# Reading a minibinder interface on a four helix bundle protein

A tyrosine, with its broad ring and polar tip, marks one end of the binding site on the target, a four helix bundle protein. The rest of this largely helical surface mixes alanines and leucines with polar and charged side chains.

Target sequence: MGNFNNRFGFENLEVYQLALDMTAEIYRVTAAFPKTEQYRLSDQICRAATSIALNIAEGRGRGTDKDFCRFLHNARGSLLEALAGLQIAVRLGFLEASAYEALNDHAGRLNAKINALISTLKQD

The starting binder, 63 residues long: MEKYIKILEDVINDPNVSEQVKRIAQFMLDRLEKLEEEGYEGAEEVGKIAYKNIKIMYEIMNQ

Predicted structure:
Amino acid sequence: MGNFNNRFGFENLEVYQLALDMTAEIYRVTAAFPKTEQYRLSDQICRAATSIALNIAEGRGRGTDKDFCRFLHNARGSLLEALAGLQIAVRLGFLEASAYEALNDHAGRLNAKINALISTLKQD
Amino acid sequence: MEKYIKILEDVINDPNVSEQVKRIAQFMLDRLEKLEEEGYEGAEEVGKIAYKNIKIMYEIMNQ
Repeated sequence: MGNFNNRFGFENLEVYQLALDMTAEIYRVTAAFPKTEQYRLSDQICRAATSIALNIAEGRGRGTDKDFCRFLHNARGSLLEALAGLQIAVRLGFLEASAYEALNDHAGRLNAKINALISTLKQD
Repeated sequence: MEKYIKILEDVINDPNVSEQVKRIAQFMLDRLEKLEEEGYEGAEEVGKIAYKNIKIMYEIMNQ
């Protein structure tokens, strides 16, 4: 029934757990990148990964479904940016293709949760 | 929120922290300070998520 409870439990949302877990793995793989001339790519990937959960968190607090949807789209864009950087890392030999495929599978699950939230907000 | 800003500042100023962690901490700090300047009431929860991320990054990269 309707009440004052926040229908979007902040810490317990599965989307946050998926985003934090994926971000941790991204930090782990980028720590292994060569640090001499390729730190720019590592920073770009890490900033994109960090932004996924931050965008979701910010959107939740904005108070309207329209704003939350906007930030969820931003989170999805950050996810795709992180994946693009990881693909470049595979091409350059900084990341094993199998490690990329594991991250891509995780990203698929996260993307599905983001899309489900967007669909829920638009139907209401 | 003050405590999450202080934690990020401590990471940035710690000479034993890698430069990459410091750059990501500054990225987070800039975002939190903008939200606080706006008077955004949800800034505390964004700070909490930033803290979780930087703690993970610090533990991974400062071994």

Nothing here has been measured: all structures and effects on binding are a model's predictions. Each variant is made from, and compared with, the template, meaning the best design so far. Edits always refer to the binder.

## Tyr40→His

Problem: Tyr40, in a binder loop, lies against the target's Glu58, Gly61 and Arg62, hydrogen-bonding to the backbone of Glu58 and Gly61. What does a smaller ring do?

Solution: Predicted affinity is about the same, and the template stays. His40 touches only the target's Arg62, with a hydrogen bond, and binder Glu38 loses its salt bridge there. New contacts from binder Arg31 and Glu45 may compensate.

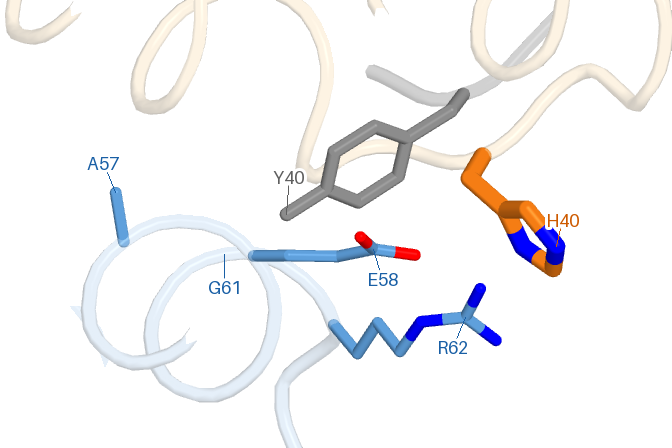
Tyr40→His beside target Glu58, Gly61 and Arg62, with the old side chain gray, the new one orange and target residues blue. Each close-up shows one of several predicted models, with close polar atoms joined by dashes; the description keeps to bonds found in a majority of the models.

## Met28→His

Problem: Met28, in binder helix 2, rests on the target's Thr50. How does histidine compare?

Solution: The variant underperforms in silico and is dropped. His28 touches the target's Leu54 as well as Thr50, but a rigid, polar ring probably suits this partly greasy spot less than flexible methionine.

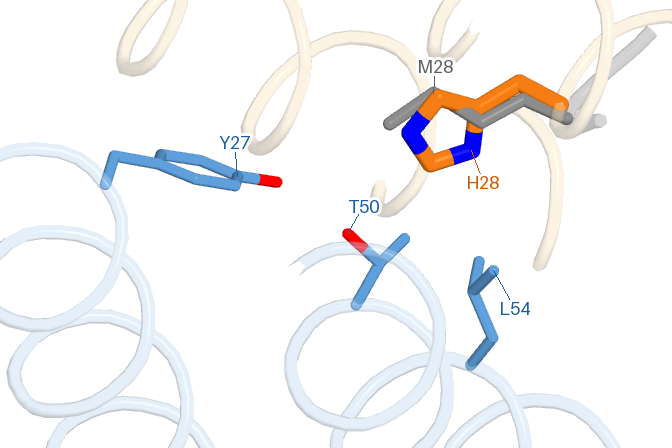
Met28→His with target Tyr27, Thr50 and Leu54.

## Glu45→Trp

Problem: Glu45, in binder helix 3, only grazes the target's Phe10. What happens with tryptophan?

Solution: Predicted binding hardly moves, so the template stands. Trp45 lies against the target's Arg60, a contact perhaps too peripheral to matter.

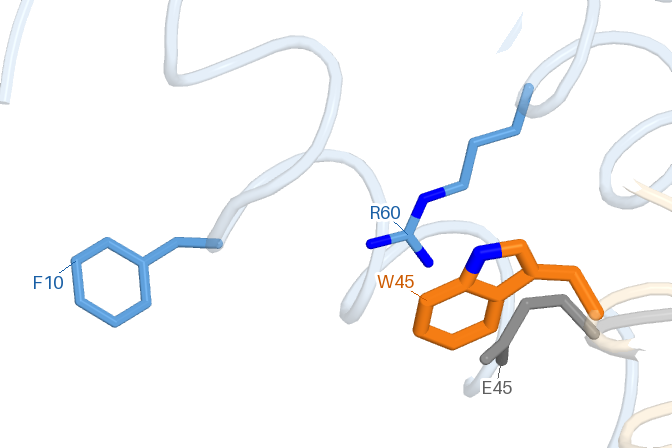
Glu45→Trp with target Phe10 and Arg60.

## Asn53→Gln

Problem: Asn53, in helix 3, just brushes the target's Leu20, Thr23, Tyr27, Thr50 and Ala53. What does one more methylene do?

Solution: Predicted affinity rises, and this variant becomes the template. Gln53 nestles against the target's Leu20 and Thr50 and hydrogen-bonds to the Thr50 backbone. The longer reach apparently lets the amide find a partner, outweighing binder Ile56's lost contact with target Tyr27.

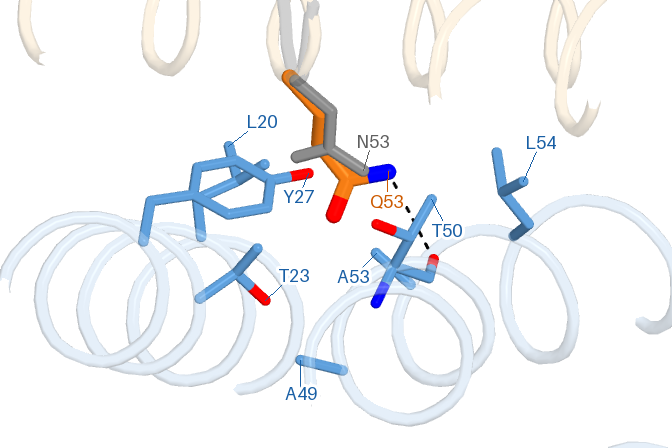
Asn53→Gln among target Leu20, Thr23, Tyr27 and Thr50.

## Met57→Leu

Problem: Met57, in helix 3, leans on the target's Tyr27. How does leucine fare?

Solution: The two perform alike in silico, and methionine stays. Leu57 keeps the contact, suggesting that either nonpolar side chain can cover the ring.

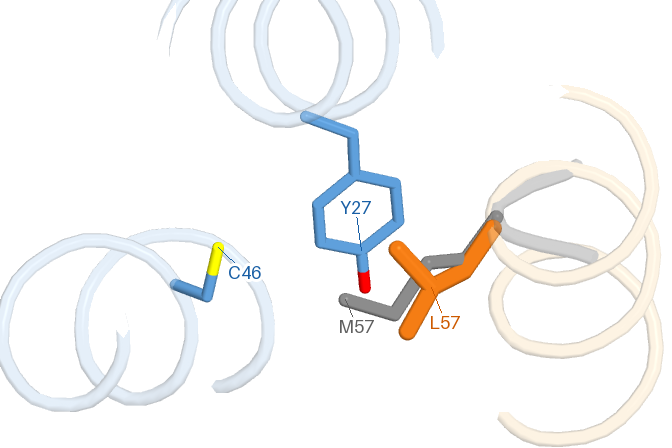
Met57→Leu with target Tyr27 and Cys46.

## Phe27→His

Problem: Phe27, in helix 2, covers the target's Arg47 and Thr50. What follows from making the ring polar?

Solution: The variant is predicted to bind more weakly and is set aside. His27 keeps the target's Arg47 and hydrogen-bonds to Ser51, but leaves Thr50. The bond probably fails to repay the lost nonpolar contact.

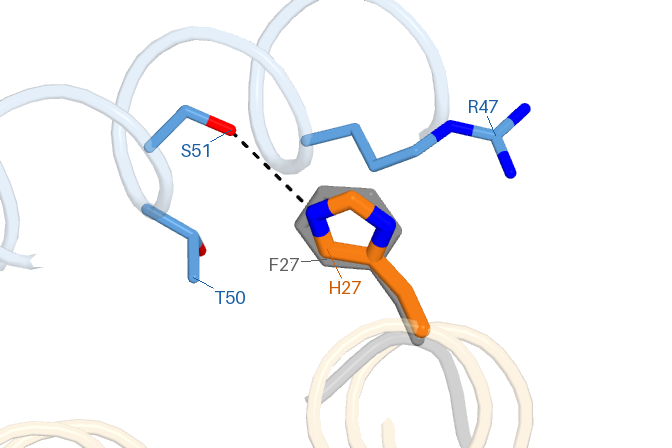
Phe27→His with target Arg47, Thr50 and Ser51.

## Ile56→Trp

Problem: Ile56, in helix 3, sits against the target's Ala24. What does a much larger side chain do?

Solution: Predicted affinity falls, and isoleucine stays. Trp56 touches the target's Leu20 and Ala24, while binder Gln53 gains a hydrogen bond to target Thr23. These added contacts do not explain the loss, though the bulky ring may fit awkwardly.

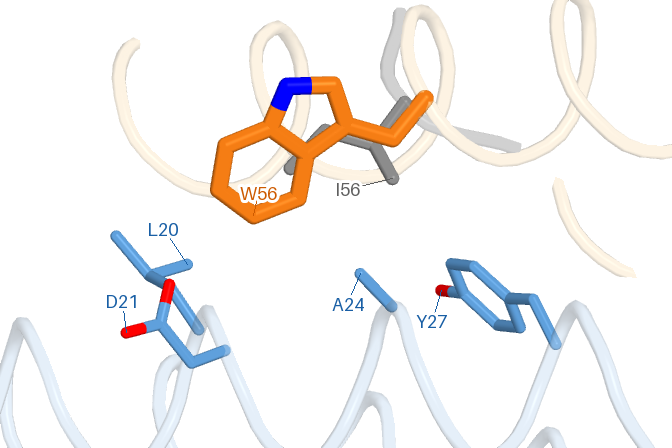
Ile56→Trp with target Leu20, Asp21, Ala24 and Tyr27.

## Arg31→Met, Glu38→Asp and Val46→Asn

Problem: In helix 2, Arg31 touches the target's Leu54, hydrogen-bonds to Asn55 and pairs with Glu58, while binder Glu38 pairs with target Arg62. Val46, in helix 3, meets target Ala57 and Glu58. What if all three change?

Solution: Predicted affinity is far lower, and the variant is discarded. The model cannot place this binder reliably. Removing the arginine's charge or making position 46 polar could be responsible, but neither is tested alone.

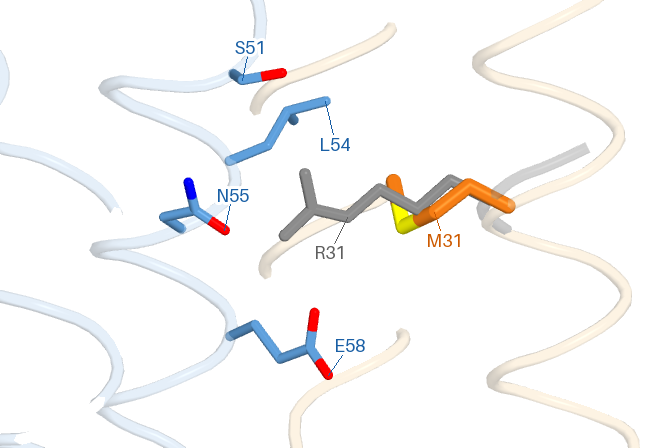
Arg31→Met, with the variant laid onto the template's pose, near target Leu54, Asn55 and Glu58.

## Arg31→Asn, Tyr40→Arg and Lys52→His

Problem: Binder Arg31 engages the target's Leu54, Asn55 and Glu58, and binder Tyr40 covers target Glu58, Gly61 and Arg62. Lys52, in helix 3, skims target Leu20. How does this combination fare?

Solution: It underperforms badly in silico and is dropped. Asn31 and His52 find no lasting partners, Arg40 brings a positive charge against the target's Arg62, and binder Glu38 loses its salt bridge. Repulsion and lost contacts plausibly both contribute.

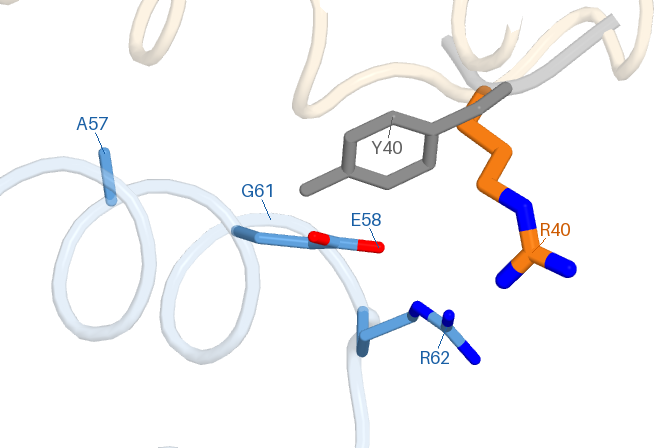
Tyr40→Arg with target Glu58, Gly61 and Arg62.

## Arg23→His, Ile24→Leu and Glu38→Asp

Problem: In helix 2, Arg23 touches the target's Tyr39 and forms a salt bridge with Asp43. Binder Ile24 meets target Cys46 and Arg47, and binder Glu38 pairs with target Arg62. What do these replacements do?

Solution: Predicted affinity holds level, and the template is kept. His23 hydrogen-bonds to the target's Asp43, Leu24 reaches target Tyr27, Cys46 and Thr50, and Asp38 has no stable partner. Both salt bridges seem dispensable, at least in this combination.

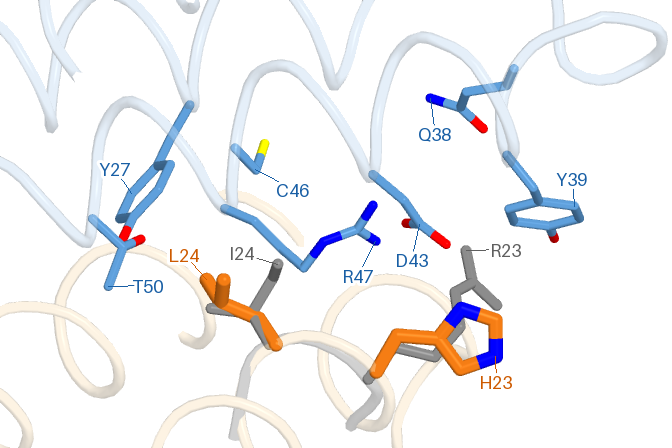
Ile24→Leu and Arg23→His with target Tyr27, Asp43, Cys46 and Thr50.

## Leu35→Ile, Glu45→Gln and Ile49→Glu

Problem: Leu35, in helix 2, touches the target's Glu58. In this template's helix 3, Glu45 touches target Phe8, and Ile49 sits among target Tyr16, Ala53, Leu54 and Ala57. What is the joint effect?

Solution: These edits are predicted to weaken binding greatly and are not kept. The binder adopts a different pose, with Ile35 on the target's Tyr39, Glu49 on target Arg47 and Gln45 unpartnered. A charge in the nonpolar patch around position 49 is the likeliest cause, though it is not isolated.

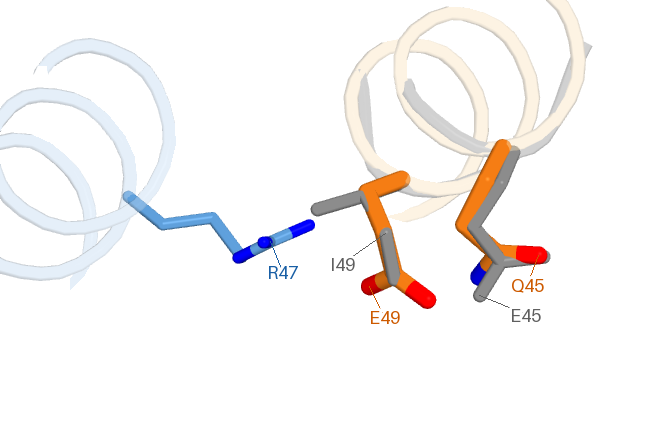
Ile49→Glu and Glu45→Gln near target Arg47, with the old binder laid onto the variant's pose.

## Met57→Pro

Problem: Binder Met57 lies against the target's Tyr27. What does proline do here?

Solution: Predicted affinity falls sharply, and the template stays. Pro57 still touches that tyrosine, but proline lacks the backbone hydrogen that a helix needs. Since leucine is tolerated, distortion of helix 3 is the probable reason.

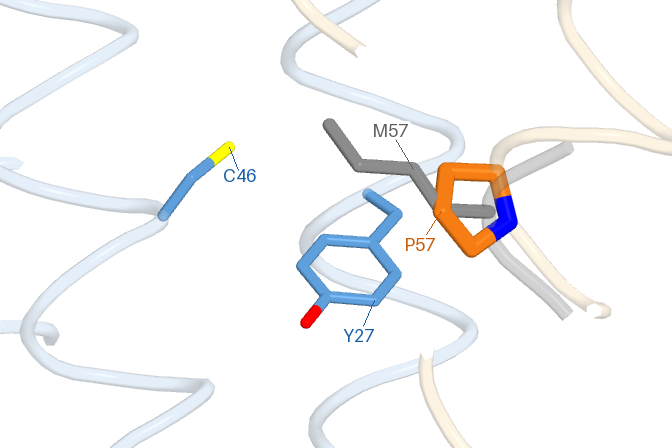
Met57→Pro with target Tyr27 and Cys46.

## Tyr40→Phe, Lys48→Glu and Ala50→Gly

Problem: Binder Tyr40 hydrogen-bonds to the target's backbone at Glu58 and Gly61. In helix 3, Lys48 now has no consistent partner, and Ala50 grazes target Leu54. How do these edits play out?

Solution: Predicted binding is essentially unchanged, and none is adopted. Phe40 still covers the target's Glu58, Gly61 and Arg62, suggesting that the hydroxyl is optional. Glu48 approaches the like-charged target Glu11, Gly50 still grazes Leu54, and binder Glu45 and Ile49 gain contact with target Phe10.

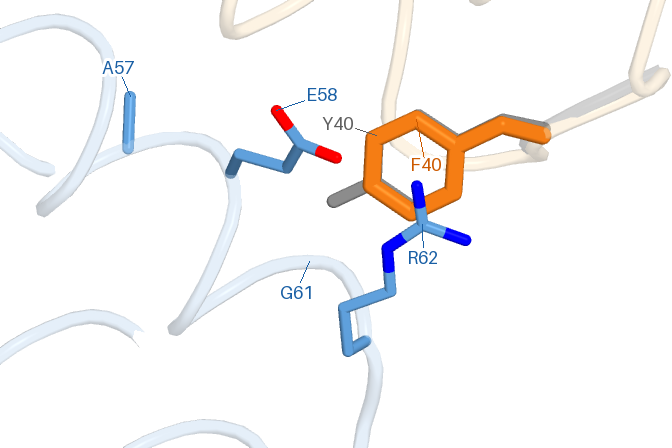
Tyr40→Phe with target Glu58, Gly61 and Arg62.

## Arg31→Tyr, Tyr40→Phe and Met61→Tyr

Problem: Binder Arg31 engages the target's Leu54, Asn55 and Glu58, and binder Tyr40 covers target Glu58, Gly61 and Arg62. Met61, at the end of helix 3, touches target Tyr27 and Ala31. What happens with these aromatics?

Solution: The variant is predicted to bind more tightly and becomes the template, with all three edits. Tyr31 lies on the target's Leu54 and Glu58 and hydrogen-bonds to Glu58. Tyr61 keeps methionine's contacts and adds hydrogen bonds to target Thr30 and the Ala31 backbone, while Phe40 covers the same patch as before. The tyrosines plausibly help by combining a broad ring with a polar tip, but no single edit can be credited.

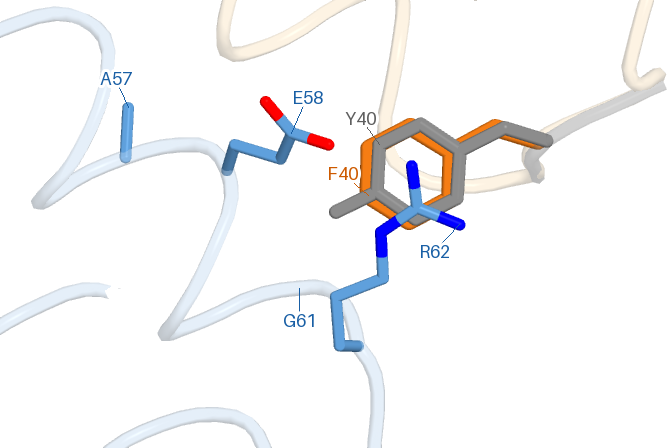
Tyr40→Phe with target Ala57, Glu58, Gly61 and Arg62.

## Gln53→Lys

Problem: Binder Gln53 fits against the target's Leu20 and Thr50, bonding to the Thr50 backbone. How does lysine compare?

Solution: Predicted affinity is much lower, so glutamine stays. No dependable binding arrangement emerges. Lysine would probably bury a charge without an acidic partner, where a neutral amide fits.

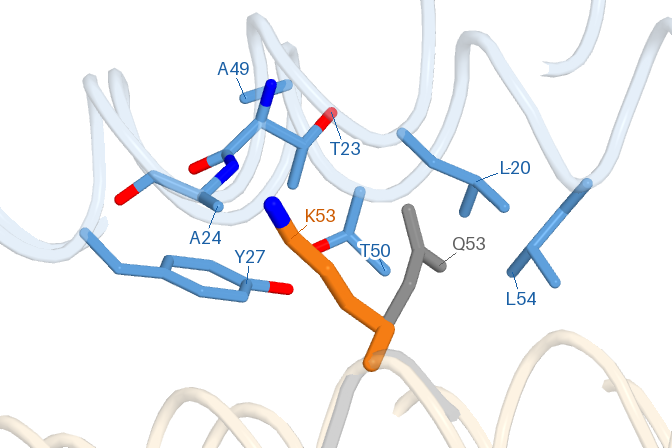
Gln53→Lys, with the variant laid onto the template's pose, near target Leu20, Thr23 and Thr50.

## Gln20→Pro

Problem: Gln20, early in helix 2, hydrogen-bonds to the target's Ser42 and Asp43. What does proline do at this position?

Solution: The variant matches the template in silico and is not adopted. Pro20 gives up those bonds and touches the target's Gln38. Proline is often tolerated in a helix's first turn, which may explain the contrast with position 57.

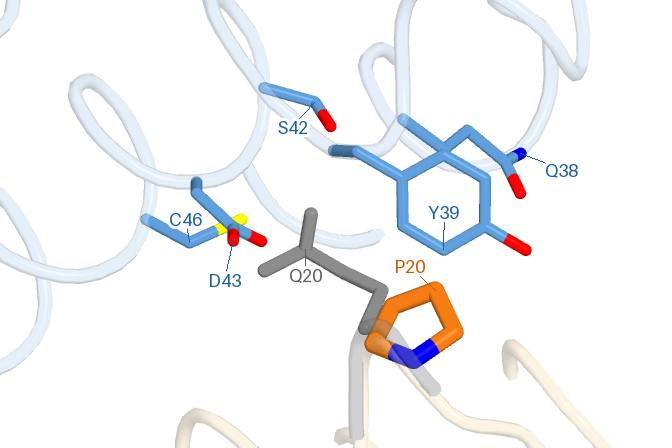
Gln20→Pro with target Gln38, Ser42 and Asp43.

## Ile24→Tyr

Problem: Ile24, in helix 2, rests against the target's Cys46 and Arg47. How does tyrosine fare?

Solution: The edit is predicted to weaken binding severely and is dropped. Tyr24 touches the target's Asp43 and Cys46 and bonds to the Ser42 backbone, but binder Gln20 loses target Asp43 and binder Ile49 loses target Leu54. The ring seems too large for a space that accepts isoleucine or leucine.

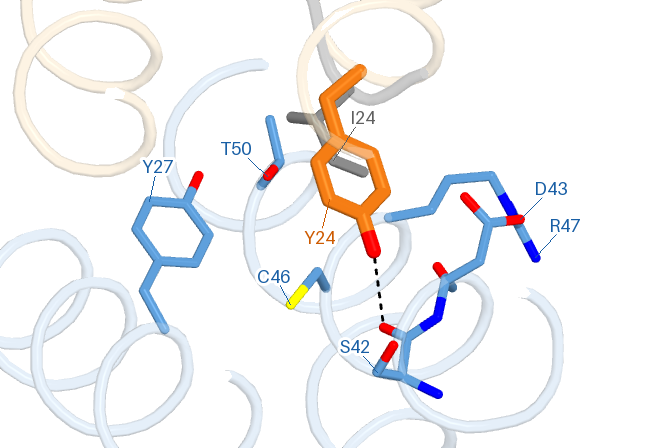
Ile24→Tyr with target Ser42, Asp43, Cys46 and Arg47.

## Gln20→Asn

Problem: Binder Gln20 bonds to the target's Ser42 and Asp43. What does a shorter amide do?

Solution: Predicted affinity stays about level, and glutamine remains. Asn20 keeps the bond to the target's Ser42 and trades Asp43 for the Gln38 backbone. As with proline, this position appears forgiving.

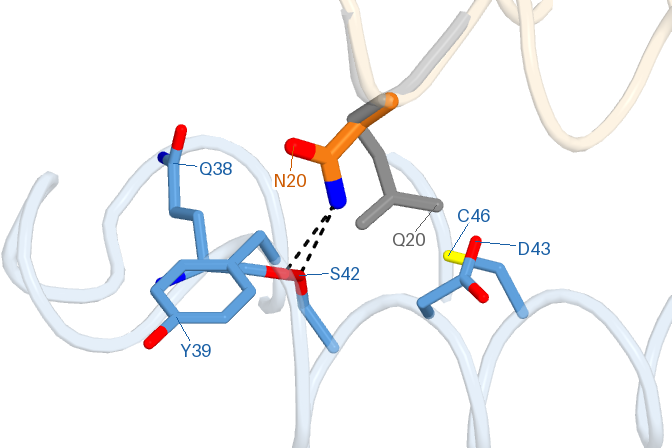
Gln20→Asn with target Gln38, Ser42 and Asp43.

## Leu35→Phe, Glu38→Thr and Glu45→Trp

Problem: Binder Leu35 touches the target's Glu58, binder Glu38 pairs with target Arg62, and binder Glu45 now sits near the like-charged target Glu11. What do these edits yield together?

Solution: There is no clear change in predicted binding, and the template stands. Phe35 keeps the target's Glu58, Thr38 loses the salt bridge, and Trp45 meets target Phe10 and Ala57. Binder Lys34 gains a salt bridge to target Glu58, so gains and losses may cancel.

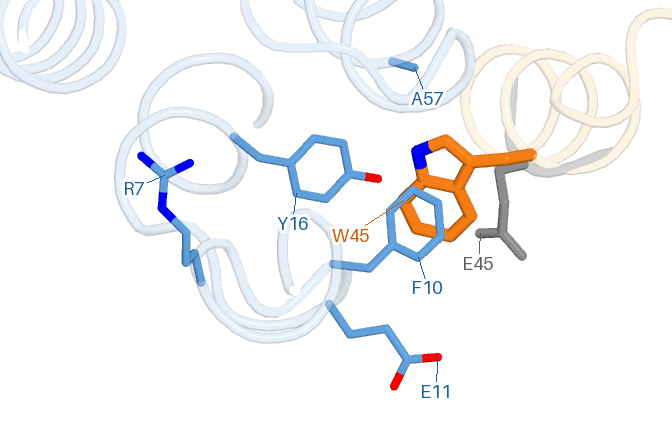
Glu45→Trp with target Phe10, Glu11, Tyr16 and Ala57.

## What this target wants from a binder

The best design carries Arg31→Tyr, Tyr40→Phe, Asn53→Gln and Met61→Tyr. It far outperforms the starting binder in silico, and its interface is modelled with confidence.

Final sequence: MEKYIKILEDVINDPNVSEQVKRIAQFMLDYLEKLEEEGFEGAEEVGKIAYKQIKIMYEIYNQ

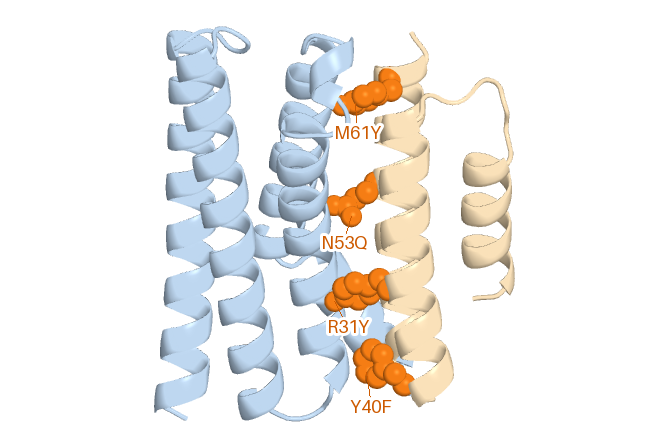
The final complex, with the target pale blue, the binder pale orange and side chains that differ from the start as orange spheres.

The predictions favor a largely nonpolar core on binder helices 2 and 3. In helix 2, that means isoleucine or leucine at 24 against the target's Cys46, with Phe27 and Met28 over target Thr50. In helix 3, it means Ile56 on target Ala24 and methionine or leucine at 57 on target Tyr27. Binder Val46 and Ile49, near target Ala57, probably need to stay nonpolar too, though they change only alongside other edits.

Within this core, the predictions favor glutamine at binder position 53, neutral and long enough to reach the target's Thr50 backbone. Toward the ends, they favor Tyr31, Phe40 and Tyr61 as a set, with Tyr31 and Phe40 around target Glu58 and Tyr61 beside target Tyr27, Thr30 and Ala31. Binder positions 20, 23, 38 and 45 appear more permissive.

The predictions argue against bulky rings at binder positions 24 and 56, histidine at 27 or 28, lysine at 53 and proline at 57. Less certainly, they disfavor an acid at 49 and an arginine at 40, facing the target's Arg62.